# Designing an antibody Fv against a Bacillales DNA methyltransferase

The target is a DNA methyltransferase from Bacillales, possibly a single domain of it: MDEELRESILGALEQVIDPELGIDIVNLGLVYDLDLDDSGKCTVTMTLTAMGCPLAGVIVDQVQTALRDLPEVKETEVNIVWNPPWSKDRLSRYAKIALGIS

The starting Fv, numbered sequentially along each chain: VH: QVQLVQSGAEVKKPGASVKVSCKASGYTFEDYDMHWVRQAPGQGLEWMGRILLVIGIAKYAPRLQDRVTMTRDTSTSTVYMELSSLRSEDTAVYYCARYEDGGPGLAYWGQGTTVTVSS VL: DVVMTQSPLSLPVTLGQPASISCKSSQSLQLSSGTNYLNWFQQRPGQSPRRLIYEASNRASGVPDRFSGSGSGTDFTLKISRVEAEDVGVYYCMQVSTVPYTFGQGTRLEIK

Predicted structure:
């Protein structure tokens, strides 16, 4: 996947807001990997800030919705992983300021 | 084996504050959120909020946002819920609760803490 | 806030007979995947709530198979195929799709 397409996908994913934290999943550092195969299947490998979060399915649905309008993306698969565990070091500077974390 | 053990019953006067503790054991404390739910006598359940234990940030139900504070002490694996400016309608049983591994819903509940607010 | 409305609020049932509890939400709880973010809880007298059903239709671990959940979107049902004495208590539905999470008012099940 070329860098321009990767940035377009990440830009779309910035529309996906964690409803408990009020910050998008990209600035939260929840997106670990993006892959797009030759058939147009995009695999988003991501985590959550806590195990068993009931909003996991809501976030998955929003990821699929956010990528639906990209012409290169024909199908989206979201792979939730717990390893490596998420930590505050993954937050962007914007997200740290918004959450009041130094 | 997951256990959530709460502090004992409290009697308070209107205008006071109460701080209820919930000690967790049997799992890695910071891997999960902790939720608080209360139940007034003869009434239903009300979700109060949750605290993300890895960074200590809480989200509160809007009705309670100005009066509730949730904190944690990772060294004792204990979560606290403090409710200030108590009113008679705050008389309730207060529960801490946690989701199960990888699944939705509040699977593990504390035994409850009765808080009575009376003049 | 998503309003959860249960009916009936009081449900007297003869031992061994079925029971049915309705839960309606003010907005759809169904994701595009088809998953419904609705849980059911049982609270026996003097006890903490116990999760019975998650995602509208999945029985939680250790819950007897006489309990079942169904429905989608805004309309959900909890059924008990044959009520036993230990089923006395209050039953709550809970939506977990939108913060703040909200419960139904509860349905008190009693043996008559």
């Amino acid at each position: 996947m070329d860098e321009e397409l990767r940035e377009s996908i990440l830009g779309a994913l910035e529309q996906v807001i964690d409803p408990e934290l009020g910050i998008d999943i990209v600035n939260l550092g929840l997106v670990y990997d993006l892959d797009l195969d030759d058939s147009g299947k995009c695999t988003v490998t991501m985590t959550l800030t806590a195990m068993g979060c009931p909003l996991a399915g809501v976030i998955v649905d929003q990821v699929q919705t956010a990528l639906r309008d990209l012409p290169e993306v024909k199908e989206t698969e979201v792979n939730i992983v717990w390893n490596p565990p998420w930590s505050k070091d993954r937050l962007s500077r914007y997200a740290k300021i918004a959450l009041g974390i130094s | 084996q997951v256990q959530l053990v709460q502090s004992g019953a409290e009697v308070k006067k209107p205008g006071a504050s109460v701080k209820v503790s919930c000690k967790a054991s049997g799992y890695t404390f910071e891997d999960y959120d902790m939720h608080w739910v209360r139940q007034a006598p003869g009434q239903g359940l009300e979700w109060m909020g949750r605290i993300l234990l890895v960074i200590g940030i809480a989200k509160y139900a809007p009705r309670l946002q100005d009066r509730v504070t949730m904190t944690r002490d990772t060294s004792t694996s204990t979560v606290y819920m403090e409710l200030s400016s108590l009113r008679s309608e705050d008389t309730a049983v207060y529960y801490c609760a946690r989701y199960e591994d990888g699944g939705p819903g509040l699977a593990y509940w504390g035994q409850g803490t009765t808080v009575t607010v009376s003049s | 806030d998503v309003v959860m409305t249960q009916s009936p609020l009081s449900l007297p049932v003869t031992l061994g007979q079925p029971a049915s509890i309705s839960c309606k939400s003010s907005q759809s709880l169904q994701l595009s995947s088809g998953t419904n973010y609705l849980n059911w809880f049982q609270q026996r007298p003097g006890q903490s709530p116990r999760r019975l059903i998650y995602e509208a239709s999945n029985r939680a671990s250790g819950v007897p198979d006489r309990f079942s959940g169904s429905g989608s979107g805004t309309d959900f049902t909890l059924k008990i195929s044959r009520v036993e004495a230990e089923d006395v208590g209050v039953y709550y539905c809970m939506q977990v799709s939108t913060v703040p999470y909200t419960f139904g008012q509860g349905t008190r099940l009693e043996i008559k």

All structures and binding outcomes here are computed predictions, and none has been checked by experiment.

## CDR-H3 and CDR-H2

The first design makes heavy-chain Y99I, replacing a CDR-H3 tyrosine that rests on target Gly52, Cys53 and Pro54. Y99I is expected to weaken binding. The variant cannot be placed reliably, so its contacts are unknown, but a branched side chain may cover this loop less well than a flat ring. The starting Fv remains the current lead.

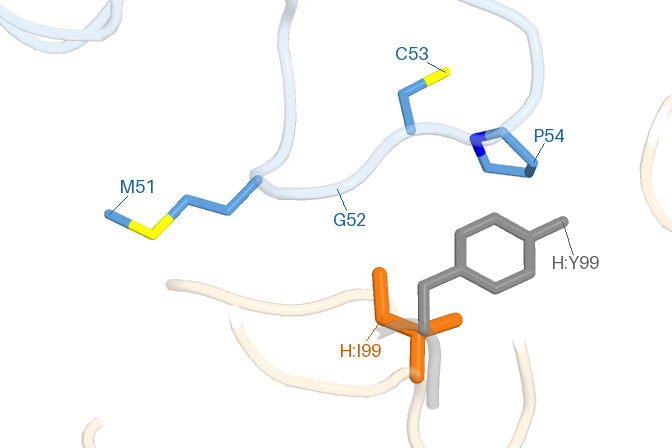
Heavy-chain Y99I, with the old side chain in gray, the new one in orange, and target Met51 to Pro54 in blue. These views use one predicted model apiece and draw its polar contacts as dashes; some don't hold up in repeat predictions, and the text doesn't count them.

Heavy-chain L106F changes a CDR-H3 leucine with no stable contact to the target. The result is likely a far better binder than the current lead. Phe106 makes no stable contact either, but heavy-chain His35 now meets target Pro54, while heavy-chain Pro104 and light-chain Tyr37 leave it. The benefit is probably indirect, with the larger ring reshaping the pocket around the proline. L106F is carried forward.

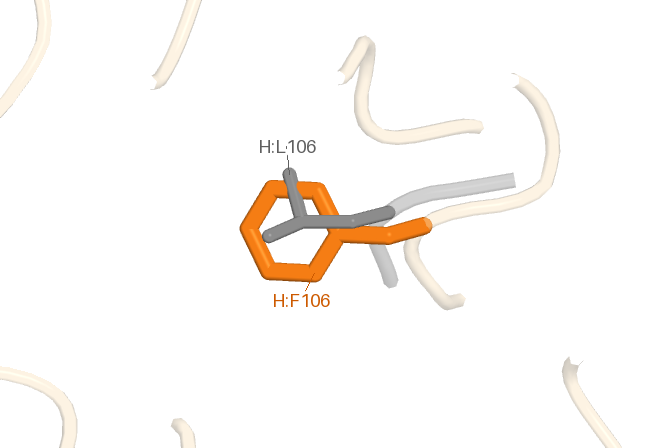
Heavy-chain L106F, with no target residue near enough to show.

Heavy-chain L52V shortens a CDR-H2 leucine lying against target Leu21 and Thr49. In the modelled complex, this is an affinity-reducing change. Val52 only grazes Thr49, and heavy-chain Ile55 loses target Lys88. Valine seems too short to reach Leu21, and the replacement is dropped.

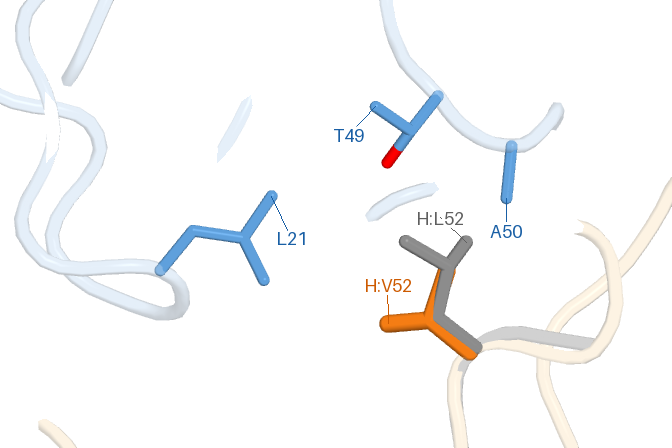
Heavy-chain L52V beside target Leu21, Thr49 and Ala50.

The next design is heavy-chain Y99R + light-chain S32H. Tyr99 covers target Gly52 to Pro54, while Ser32 in CDR-L1 hydrogen-bonds to target Asp61. With this pair, the binder is predicted to hold the target far less firmly. Arg99 misses Cys53, and His32 keeps the backbone hydrogen bond to Asp61 but trades the side-chain bond for packing. Heavy-chain Leu52 gains target Ala50, while heavy-chain Ile55 and Ile57 lose target Lys88 and Ile101, respectively. Either replacement could be responsible, and neither is kept.

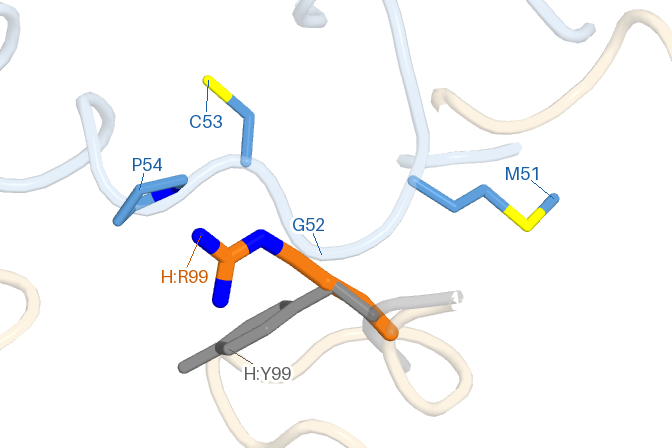
Heavy-chain Y99R near target Met51 to Pro54, with the old binder superposed on the new pose.

## CDR-L3 and neighbouring loops

Heavy-chain L52I + light-chain Y101I alters the leucine on target Leu21 and Thr49, along with a CDR-L3 tyrosine that hydrogen-bonds to target Glu20 and touches Pro54 and Leu55. The bottom line is improved predicted binding. Ile52 keeps Leu21, and light-chain Ile101 keeps only Pro54. Heavy-chain Asp33, however, no longer sits close to target Glu20, and relief of that repulsion may outweigh the lost contacts. This design alone cannot apportion the credit. Both replacements enter the current lead.

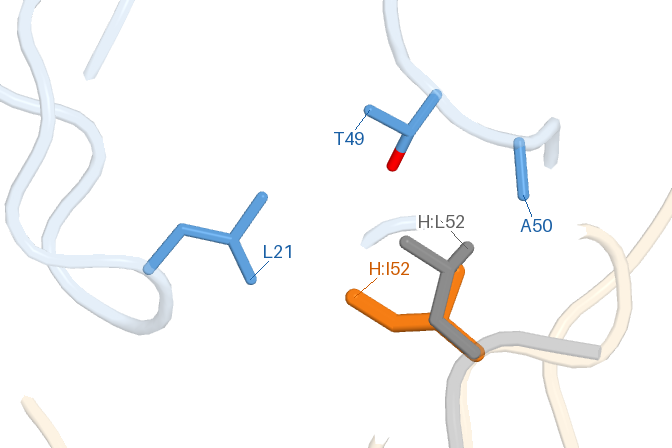
Heavy-chain L52I beside target Leu21, Thr49 and Ala50.

In light-chain S32D + S97D, the first serine hydrogen-bonds to target Asp61 and Thr65, and the second brushes target Leu55 and Val58. This binder is expected to bind far less avidly than the current lead. No dependable pose emerges to explain why. A carboxylate facing Asp61 would plausibly be repelled, and another beside nonpolar residues would be costly to desolvate. Both serines stay.

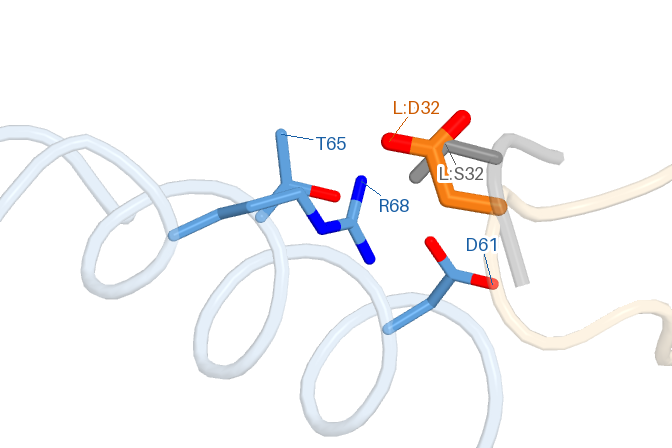
Light-chain S32D near target Asp61, Thr65 and Arg68, with the variant superposed on the earlier design's pose.

Light-chain I101Y puts tyrosine back in place of the isoleucine touching target Pro54. I101Y is expected to weaken binding sharply. The tyrosine regains target Leu55 and its hydrogen bond to Glu20, but heavy-chain Asp33 is again near Glu20, and heavy-chain Asp101 loses a hydrogen bond to the backbone of target Gly52. This single reversal points to light-chain Ile101 as the likely source of the earlier pair's gain. The tyrosine's hydrogen bond may come at the price of drawing two acids together. Isoleucine is retained.

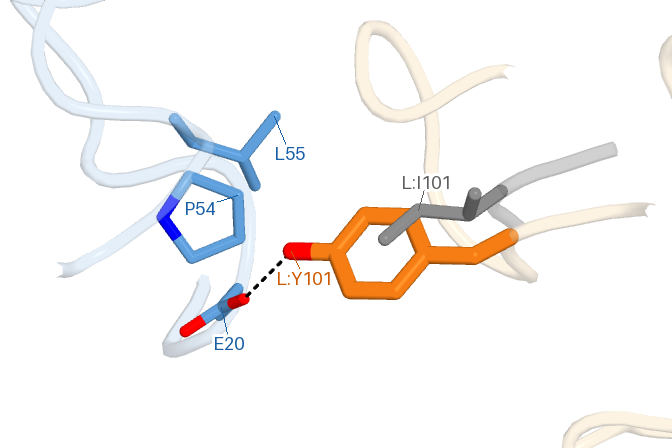
Light-chain I101Y among target Glu20, Pro54 and Leu55.

## CDR-L1 and the target helix

Light-chain Y37L replaces a tyrosine that lies on target Gly57 and Val58 and hydrogen-bonds to the Gly57 backbone. It likely makes a better binder than the current lead. Leu37 only skims Val58, while heavy-chain Lys59 gains contact with target Leu21. The local contacts do not explain the gain, though a smaller residue may let the Fv settle differently. Y37L is carried forward.

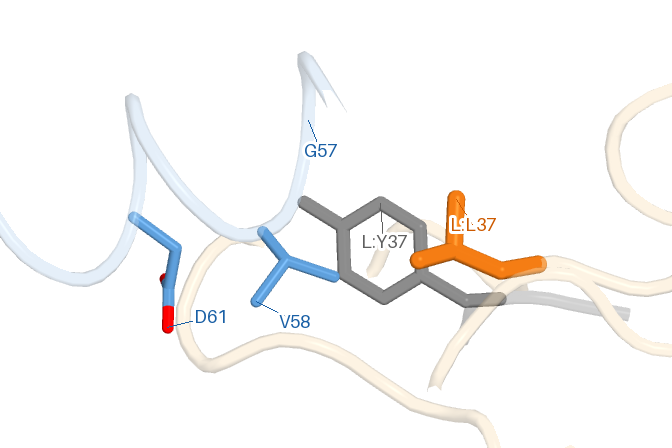
Light-chain Y37L next to target Gly57, Val58 and Asp61.

Next comes heavy-chain D31S + light-chain L31T. Asp31 in CDR-H1 touches target Met51 and shares a backbone hydrogen bond with it, while Leu31 spans target Gly57, Val58 and Asp61. For the complex, the pair is computed to be affinity-reducing. Ser31 keeps only the backbone bond, and Thr31 reaches only Asp61. Both smaller residues give up packing, which probably explains the loss, although their shares are unknown. The current lead stands.

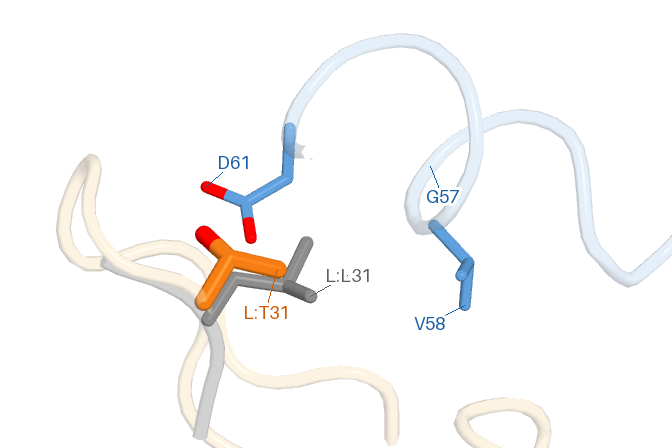
Light-chain L31T facing target Gly57, Val58 and Asp61.

Light-chain S32N enlarges the serine that hydrogen-bonds to target Asp61. With S32N, the binder is predicted to hold the target about as firmly. Asn32 keeps the backbone bond and leans on Asp61, while its side-chain hydrogen bond goes to target Thr65. One polar contact apparently substitutes for another. The current lead keeps serine.

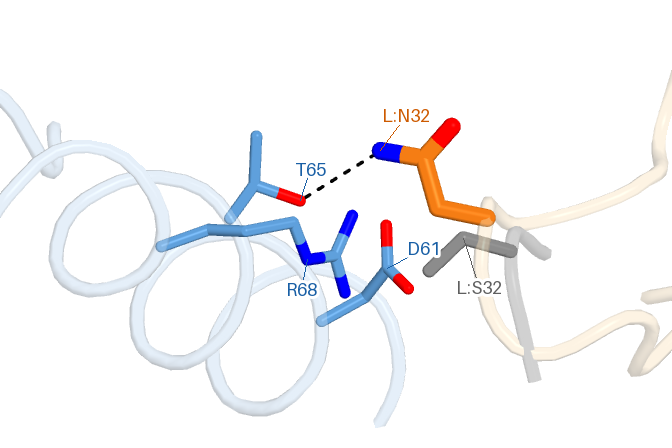
Light-chain S32N alongside target Asp61, Thr65 and Arg68.

## The target loops around Glu20 and Pro54

Heavy-chain Y99D + light-chain V96D changes two residues that pack against target Pro54, the tyrosine also covering Gly52 and Cys53. The predicted verdict is much poorer binding. Asp99 loses Cys53, and Asp96 makes only glancing contact with target Pro54 and Leu55. Light-chain Ile101 leaves Pro54, heavy-chain Asp101 loses its bond to Gly52, and heavy-chain Lys59 exchanges target Leu21 for a hydrogen bond to the Glu20 backbone. Charges probably suit this nonpolar patch badly, though neither replacement is isolated. Both are discarded.

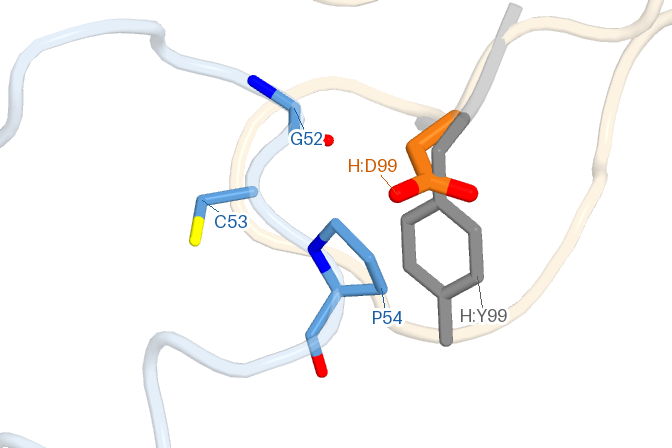
Heavy-chain Y99D over target Gly52, Cys53 and Pro54.

Heavy-chain R50Y replaces the CDR-H2 arginine that lies against target Glu20 and forms a salt bridge with it. By prediction, this binder should bind far less avidly than the current lead. Its pose is too uncertain to read, but a neutral tyrosine cannot form the salt bridge, which is the likely cost. Arg50 stays.

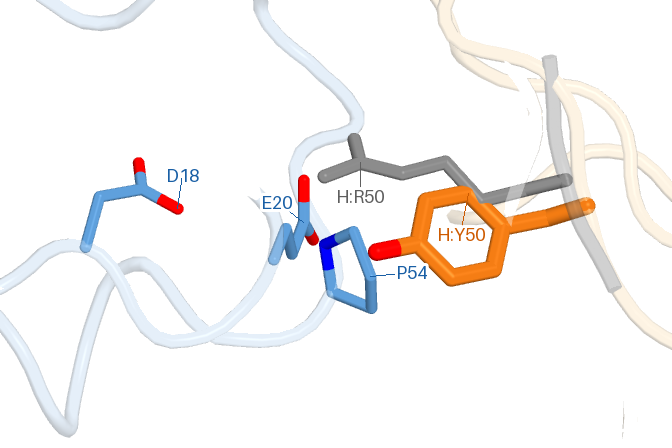
Heavy-chain R50Y near target Asp18, Glu20 and Pro54.

Heavy-chain Y99V exchanges the ring over target Gly52, Cys53 and Pro54 for a small nonpolar side chain. Y99V is expected to weaken binding greatly. Val99 keeps Gly52 and Pro54 but misses Cys53, and Gly52 loses both its packing with heavy-chain Tyr32 and its bond to heavy-chain Asp101. As with isoleucine, hydrophobicity alone seems insufficient without the ring's breadth. The current lead is unchanged.

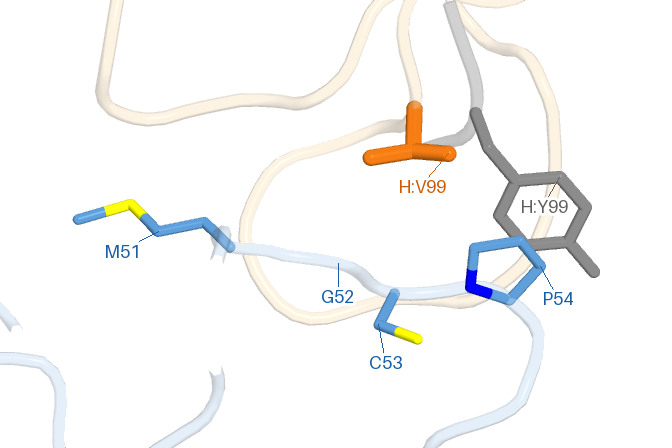
Heavy-chain Y99V beside target Met51 to Pro54.

Heavy-chain D33G removes a CDR-H1 side chain in faint contact with target Ala50 and Met51. In the modelled complex, the change is roughly affinity-neutral. Gly33 keeps those faint contacts, and heavy-chain Ile52 gains target Thr49. Heavy-chain Asp31, heavy-chain Lys59 and light-chain Val99 stop packing against target Met51, Leu21 and Glu20, respectively. With Asp33 already away from Glu20, there may be little repulsion left to relieve. D33G is not adopted.

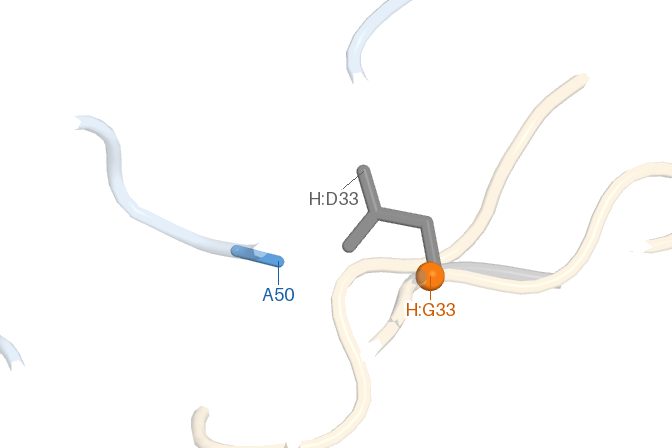
Heavy-chain D33G next to target Ala50.

Heavy-chain Y32F + Y99T alters two tyrosines, the first on target Met51 and Gly52, the second on Gly52 to Pro54. With both, the binder is predicted to grip the target much less firmly. Phe32 keeps only Met51, while Thr99 touches Gly52 and hydrogen-bonds to the Met51 backbone but loses Cys53 and Pro54. Heavy-chain Lys59 bonds to the target Glu20 backbone and light-chain Val99 gains target Leu55, yet heavy-chain Asp101 loses its Gly52 bond. Earlier designs make Y99T the likelier cause, though Y32F is untested alone. Neither is kept.

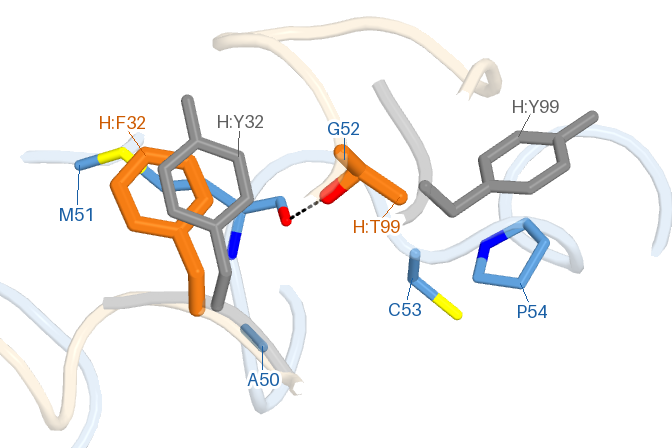
Heavy-chain Y32F + Y99T along target Ala50 to Pro54.

## The whole interface

The best design carries heavy-chain L52I + L106F and light-chain Y37L + Y101I. Its interface is modelled with confidence, and it is predicted to bind far better than the starting Fv.

Its sequence: VH: QVQLVQSGAEVKKPGASVKVSCKASGYTFEDYDMHWVRQAPGQGLEWMGRIILVIGIAKYAPRLQDRVTMTRDTSTSTVYMELSSLRSEDTAVYYCARYEDGGPGFAYWGQGTTVTVSS VL: DVVMTQSPLSLPVTLGQPASISCKSSQSLQLSSGTNLLNWFQQRPGQSPRRLIYEASNRASGVPDRFSGSGSGTDFTLKISRVEAEDVGVYYCMQVSTVPITFGQGTRLEIK

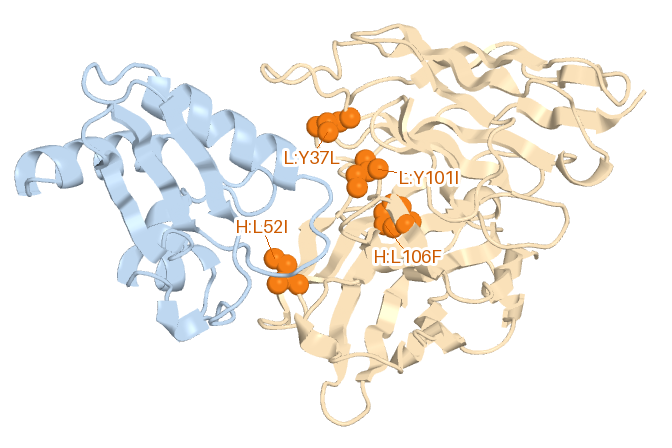
The final complex, with the target in pale blue, the binder in pale orange, and side chains that differ from the start as orange spheres.

The predictions favor a largely nonpolar pocket around target Pro54, formed by heavy-chain Tyr99 and His35 with light-chain Val96 and Ile101. Heavy-chain Phe106 appears to help indirectly. Of the residues tried at heavy-chain position 99, only tyrosine is seen to reach target Cys53. Nearby, heavy-chain Asp31 and Asp101 hydrogen-bond to the backbone of the same target loop.

At target Glu20, they favor the positive charge of heavy-chain Arg50, and at target Leu21 an aliphatic residue larger than valine in heavy-chain position 52. Along the target helix, they favor leucines at light-chain positions 31 and 37, the former tested only in a pair, and a small, neutral hydrogen-bonding residue at light-chain position 32. Heavy-chain Val54, Ile55 and Ile57 cover target Trp86, Leu99 and Ile101, but remain untested.

The predictions argue against trimming side chains that supply packing, adding acids near target Asp61 or Pro54, and restoring tyrosine at light-chain position 101. A hydrogen bond appears worth keeping only if the rest of the interface sits well around it.